The target is a bacterial phosphoribosyl-ATP pyrophosphatase.

Target sequence: MHTIFSTLESLIADRLQAAPEASYVASLNAKGLDAILKKIGEESSEVIIAAKNASHDEIVYEACDLIFHLFILLKQQNIPLSDIEKELTRRLGVSGLTEKANRNTN

Starting nanobody, numbered sequentially along the chain: QLQLVESGGGLVQAGGSLRLSCTASGSTGFMGWFRQGPGKEREFVAVILWSSGSTYYVDSVKGRFTISRDNAKNTLYLQMNSLKSEDTAVYYCAADNPGEKFGYAYWGKGTRVTVSS

Co-folded model of the target and the binder:
Amino acid sequence: MHTIFSTLESLIADRLQAAPEASYVASLNAKGLDAILKKIGEESSEVIIAAKNASHDEIVYEACDLIFHLFILLKQQNIPLSDIEKELTRRLGVSGLTEKANRNTN
Amino acid sequence: QLQLVESGGGLVQAGGSLRLSCTASGSTGFMGWFRQGPGKEREFVAVILWSSGSTYYVDSVKGRFTISRDNAKNTLYLQMNSLKSEDTAVYYCAADNPGEKFGYAYWGKGTRVTVSS
């Protein structure tokens, strides 16, 4: 499936191939997993602040920053976006009739 | 500082074709086209990732417009086919700064496209 999110995944993959001094993504990755995780925590806090401010535009802006850093983590961990899509599909696809059928087998 | 210069705009009849070009003064991570019609806000048209060549289009232009690039010339193209009057707009070239977060950092001055019926 070709979406704006799959385009973002490809962009992050491309930017990871650049030198750290030439790319924010490569620079962050070169600092290591803990630096990426710190950014995710920071952007999550910015989403909370934006929501407390009741600002539509700030919420959108900070949510996009959070998504961006989540996708950096996924790429660094070699987790394709399709794995996330598959899990979300599983949750939606099993929530109705299938969830009832599988209740006694899990 | 990255500079972007668009060219190729003009007057064309509905159903016709036009190719826009945008020359960049240096390297970027992705480049795209936006457009602004009379009395409207600027809207996204298409983007291409510079290294991979991956593309994304707004639905209204899919199948009619093709974004492409020439890495050697640092030039972005937009081939516009089957033009409609609603495609009338000033078209802007845009590019990211890979050293910053995700987003367009540089913009051209625009080139005008007028589609007559």

All structures and changes in binding described here were predicted by computation, and none was confirmed by measurement.

## Design 1: Gly29→Ser

The nanobody's Gly29, in its first binding loop, had no stable contact with the target. With Gly29→Ser, predicted binding appeared enhanced. The serine formed a hydrogen bond to the target's Arg15, which probably helped by giving a second partner to an arginine already paired with the binder's Asp96. The mutation was kept.

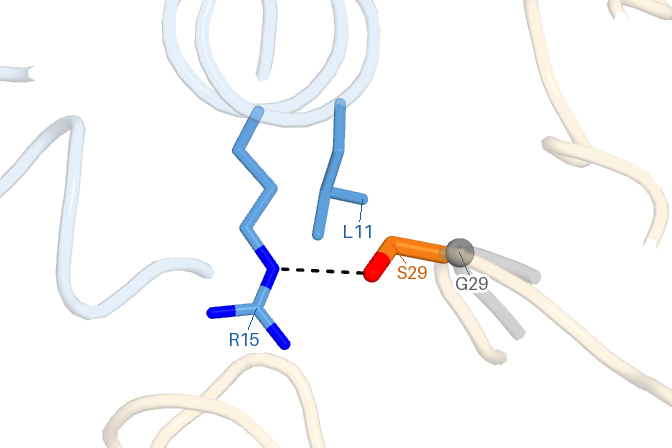
Gly29→Ser beside the target's Leu11 and Arg15, with the old residue in gray, the new one in orange and target residues in blue. Here and below, any dashes link polar atoms that lie close in one sampled model; the description keeps to bonds found in a majority of the models.

## Design 2: Asn97→Ile

Asn97, in the binder's third binding loop, only grazed the target's Arg15. Asn97→Ile was a large predicted loss for binding and was dropped. The nanobody could no longer be placed reliably on the target. So faint a contact does not explain this, though the asparagine may have helped shape the loop.

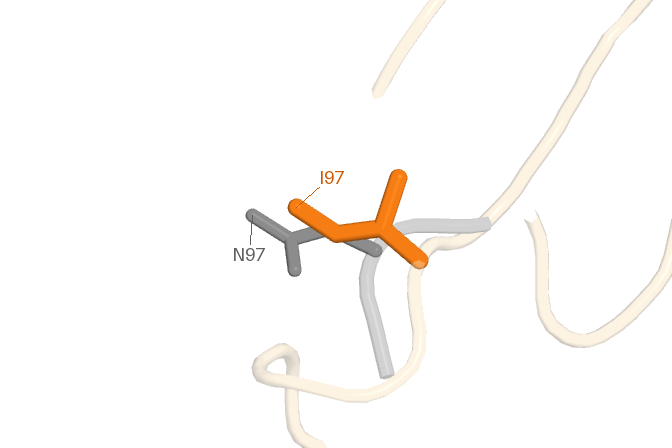
Asn97→Ile, with no target residue near enough to be drawn.

## Design 3: Gly99→Arg

Further along that loop, Gly99 brushed the target's Ala22 and Tyr24. With Gly99→Arg in place, the modelled nanobody plausibly bound better, making this the best design so far. The arginine rested against Ala22, suggesting that a long side chain could cover a part of this target loop that glycine left open.

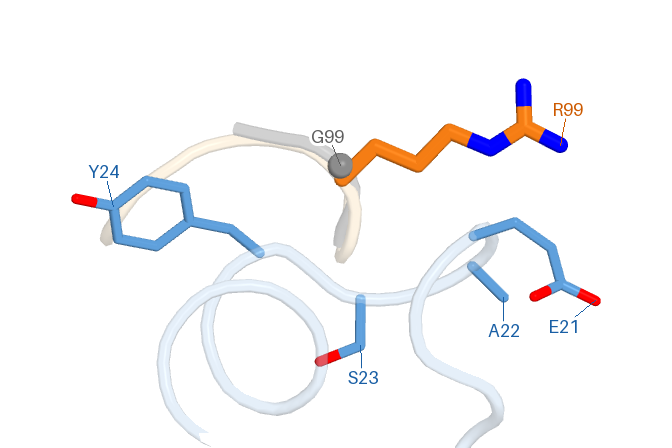
Gly99→Arg beside the target's Glu21, Ala22, Ser23 and Tyr24.

## Design 4: Pro98→Asn and Glu100→Leu

The binder's Pro98 shared a backbone-to-backbone hydrogen bond with the target's Tyr24, while the backbone of its Glu100 bonded to the target's Arg15. Under these two mutations, the interface was expected to become much weaker. No dependable complex emerged, and neither was kept. Backbone bonds rely on loop shape, which may have shifted, but this design could not show which mutation was responsible.

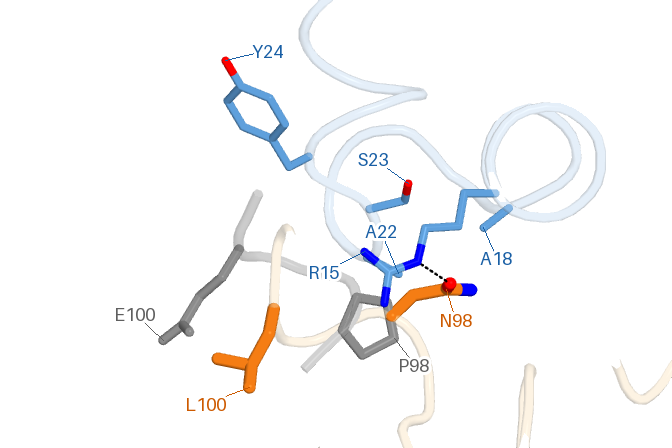
Pro98→Asn and Glu100→Leu near the target's Arg15, Ala22 and Tyr24.

## Design 5: Phe30→Glu

The binder's Phe30 lay against Leu11 on the target's first helix. As I read the prediction, Phe30→Glu was a large loss for binding. The nanobody found no convincing position on the target, probably because a charged group that prefers water is a poor partner for an oily leucine. Phe30 stayed.

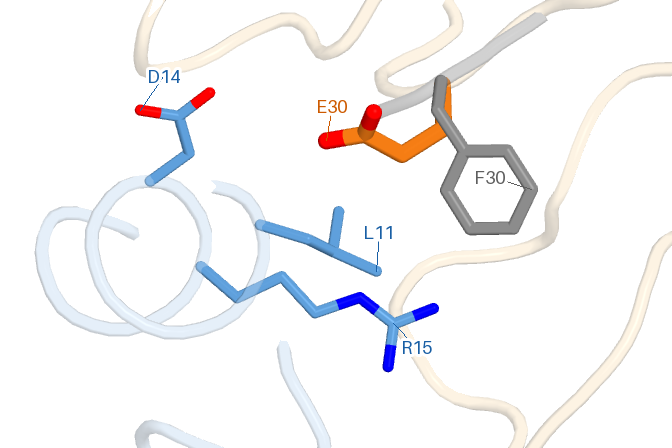
Phe30→Glu laid onto the earlier design's pose, beside the target's Leu11, Asp14 and Arg15.

## Design 6: Leu49→Phe

The binder's Leu49 nestled against Thr7, Ser10 and Leu11 on the same target helix. In the presence of Leu49→Phe, computed binding appeared diminished, so leucine was retained.

The ring still touched Thr7 and Leu11 but traded Ser10 for the target's Ile4. The binder gained hydrogen bonds from Ser54 to the target's Thr7 and from Tyr56 to the target's Thr3 backbone, while losing the one from Ser52 to the target's Asp14. The extra bulk seems to have shifted the fit along the helix, at a cost the new bonds did not repay.

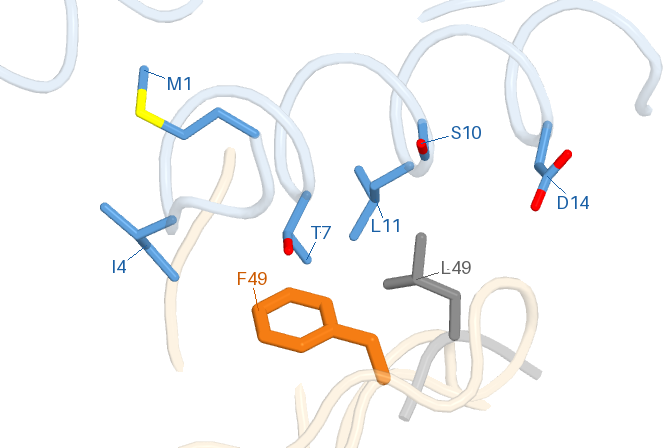
Leu49→Phe among the target's Ile4, Thr7, Ser10, Leu11 and Asp14.

## Design 7: Pro98→Glu

This time the binder's Pro98, the backbone partner of the target's Tyr24, changed alone. Pro98→Glu was a heavy loss for predicted binding and was discarded. No reliable binding arrangement remained. Proline's ring restricts the backbone, so replacing it may have loosened the shape that lined the loop up with Tyr24.

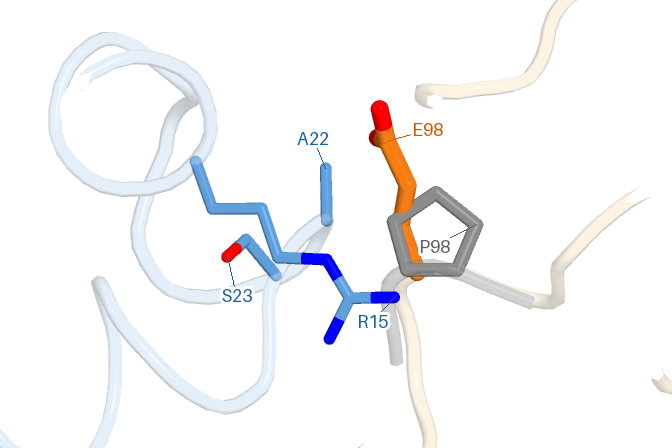
Pro98→Glu near the target's Arg15, Ala22 and Ser23.

## Design 8: Phe30→Met and Thr55→Val

In the best design so far, Phe30 covered the target's Leu11, and Thr55 just reached the target's Thr7. With both mutations in place, the modelled nanobody plausibly bound about as well as before, and the pair was not carried forward. Met30 maintained the contact with Leu11, while Val55 had no lasting partner. A flexible hydrophobic chain could apparently stand in for the ring at position 30.

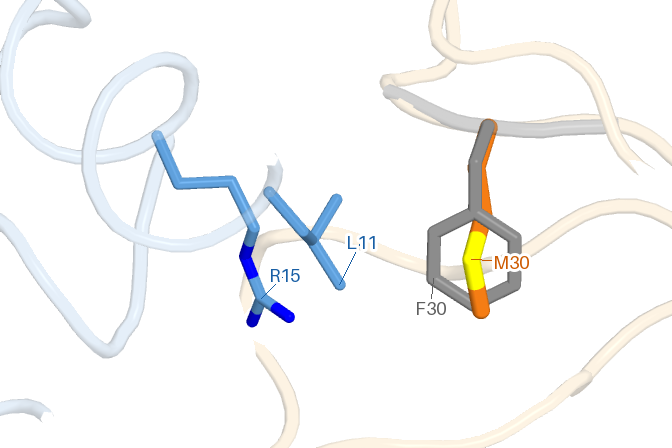
Phe30→Met beside the target's Leu11 and Arg15.

## Design 9: Pro98→His

Histidine was next to replace the binder's Pro98, whose backbone bonded to the target's Tyr24. Under Pro98→His, the interface was predicted to become far weaker, and proline stayed. Again the complex could not be modelled with confidence. That side chains as different as glutamate and histidine fared alike suggests the trouble lay in losing proline itself.

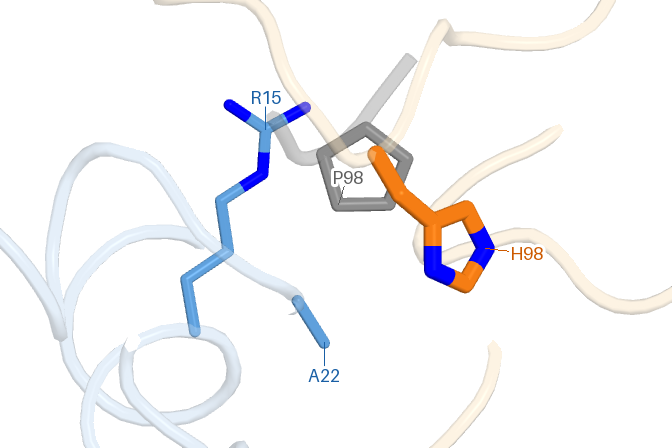
Pro98→His near the target's Arg15 and Ala22.

## Design 10: Ser54→Val and Phe102→Ile

Ser54, in the binder's second binding loop, skimmed the target's Ser10, and the binder's Phe102 sat on a hydrophobic patch formed by the target's Leu8, Leu11 and Phe68. The way I see it, this pair was a large predicted gain for binding. Both mutations were carried forward.

Val54 made fuller contact with Ser10, and Ile102 touched the same residues as the ring had. Valine may have added useful surface, or the smaller isoleucine may have fitted the patch more comfortably. Since they arrived together, neither can take the credit alone.

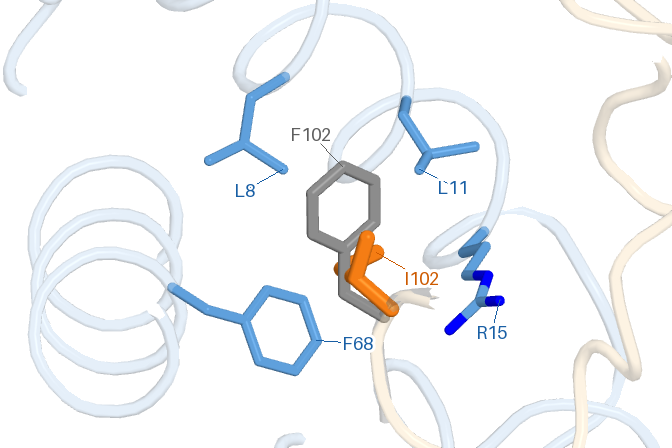
Phe102→Ile with the target's Leu8, Leu11, Arg15 and Phe68.

## Design 11: Ser51→Thr and Thr55→Ala

In the new best design so far, Ser51 lightly touched the target's Asp14, and Thr55 made a backbone hydrogen bond to the target's His2. With these mutations, predicted binding appeared essentially unaffected, and neither was adopted. Thr51 settled against Asp14 and Ala55 preserved the backbone bond, but the binder's Val54 lost its contact with the target's Ser10. The small gain and loss may have cancelled out.

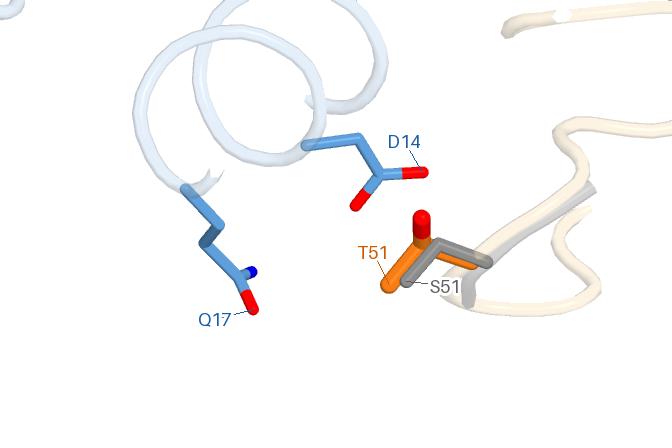
Ser51→Thr beside the target's Asp14 and Gln17.

## Design 12: Glu100→Arg and Lys101→Pro

The binder's Glu100 held the target's Arg15 through its backbone. Its neighbour Lys101 lay against the target's Tyr24, Phe68 and His69 and formed salt bridges with Glu43 and Asp65, close to the target's positively charged Lys39. The double mutation was roughly binding-neutral in the prediction and was not kept.

Arg100 retained the backbone bond, which needs no particular side chain. Pro101 still touched Tyr24 and Phe68 but gave up His69 and both salt bridges. Relief from repulsion by Lys39 may have offset those losses.

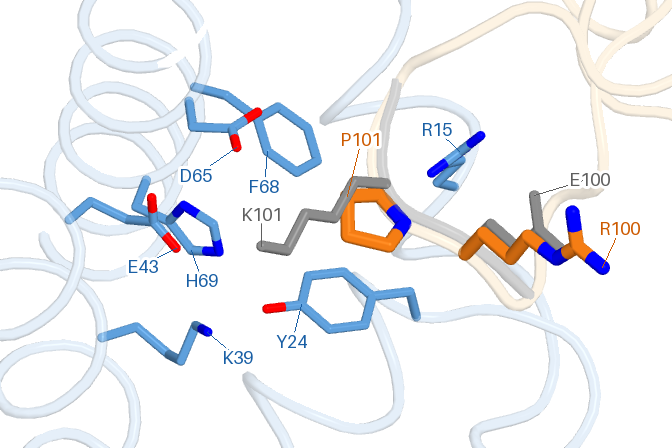
Glu100→Arg and Lys101→Pro with the target's Arg15, Tyr24, Lys39, Glu43, Asp65 and Phe68.

## Design 13: Phe30→Trp and Arg99→Leu

The binder's Phe30 leaned on the target's Leu11, while its Arg99 touched the target's Ala22 and by now hydrogen-bonded to the backbone of the adjacent Glu21. With both mutations in place, the modelled nanobody plausibly bound far worse, and the pair was dropped. There was no trustworthy complex to inspect. Tryptophan may have been too bulky, and a leucine side chain cannot donate a hydrogen bond, but their effects were not separated.

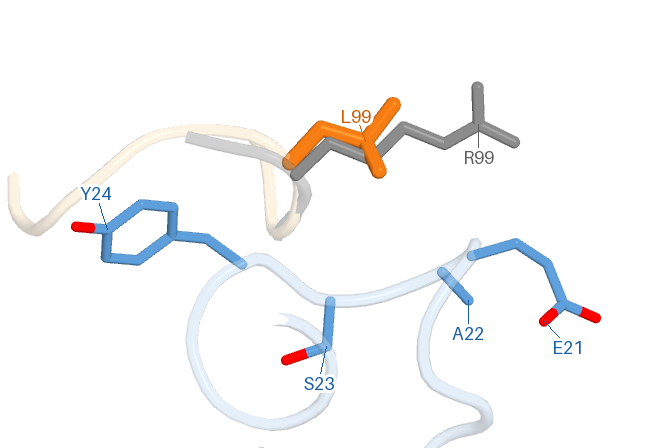
Arg99→Leu beside the target's Glu21, Ala22, Ser23 and Tyr24.

## Design 14: Lys101→Pro

Here the binder's Lys101, with its salt bridges to the target's Glu43 and Asp65, changed alone. Under Lys101→Pro, the interface was expected to become neither stronger nor weaker, so lysine remained. Proline again touched the target's Tyr24 and Phe68. With no second mutation to compensate, this suggested that the salt bridges brought little net benefit, perhaps because the lysine had to shed water and sit near the target's Lys39 to make them.

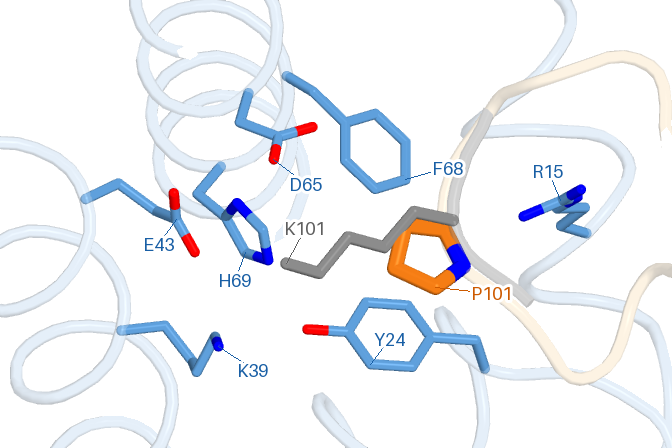
Lys101→Pro among the target's Tyr24, Lys39, Glu43, Asp65, Phe68 and His69.

## Design 15: Tyr56→Val

The binder's Tyr56 spread across Thr3, Ile4 and Thr7 near the start of the target chain. To my eye, Tyr56→Val was a loss for predicted binding, and it was not retained. Valine reached only Thr7. The binder also lost Val54's contact with the target's Ser10 and Thr55's backbone bond to the target's His2, so the large ring probably helped seat this whole stretch.

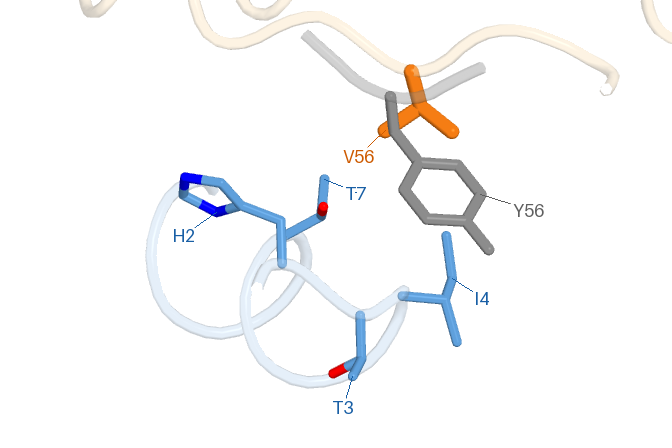
Tyr56→Val beside the target's His2, Thr3, Ile4 and Thr7.

## Design 16: Ser29→Gly and Tyr56→Phe

The binder's Ser29 hydrogen-bonded to the target's Arg15, and its Tyr56 covered the target's Thr3, Ile4 and Thr7. In the presence of both mutations, computed binding appeared greatly diminished, and neither was kept.

Gly29 lost the bond to Arg15. Phe56 held on to Thr3 and Ile4, but both it and the binder's Leu49 lost contact with Thr7. Undoing the gain from Design 1 probably contributed, although the share owed to tyrosine's missing hydroxyl remained unknown.

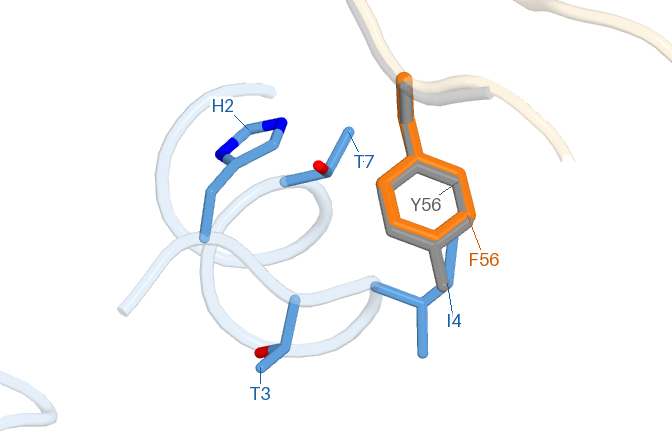
Tyr56→Phe beside the target's His2, Thr3, Ile4 and Thr7.

## What this target wants from a binder

The best design overall was Design 10, carrying Gly29→Ser, Ser54→Val, Gly99→Arg and Phe102→Ile. It was predicted to bind far better than the starting nanobody, with a confidently modelled interface.

Final sequence: QLQLVESGGGLVQAGGSLRLSCTASGSTSFMGWFRQGPGKEREFVAVILWSSGVTYYVDSVKGRFTISRDNAKNTLYLQMNSLKSEDTAVYYCAADNPREKIGYAYWGKGTRVTVSS

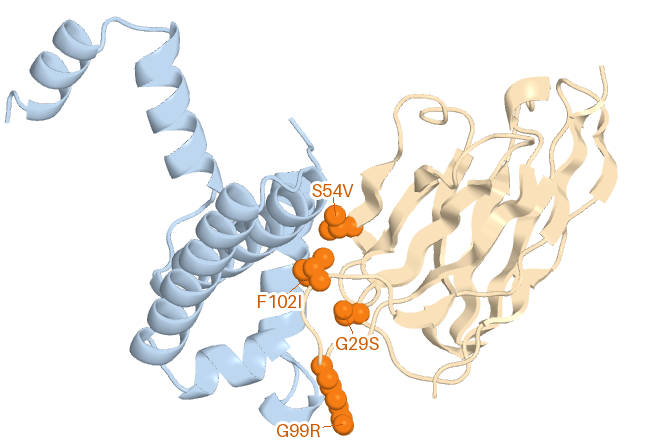
The whole final complex, with the target in pale blue, the binder in pale orange and side chains that differ from the start as orange spheres.

Along the target's first helix, the predictions favor hydrophobic side chains of well-matched size. The binder's Phe30, Leu49 and Ile102 converged on the target's Leu11, and Tyr56 covered the start of the helix. Methionine appeared acceptable at binder position 30, and Val54 and Ile102 were favored as a pair. The helix's charged residues took polar partners: the binder's Ser29 and Asp96 for Arg15, and its Ser52 for Asp14, though positions 52 and 96 were never varied.

Around the target's Glu21 to Tyr24, the predictions favor a binder loop that keeps Asn97 and Pro98 and carries arginine rather than glycine at 99. Binder positions 51, 55, 100 and 101 looked more forgiving, even when salt bridges were lost.

The predictions argue against giving the binder a negative charge at 30, a bulky ring at 49, a small side chain at 56, isoleucine at 97 or a replacement for proline at 98. They also disfavor Trp30 combined with Leu99, and Gly29 combined with Phe56.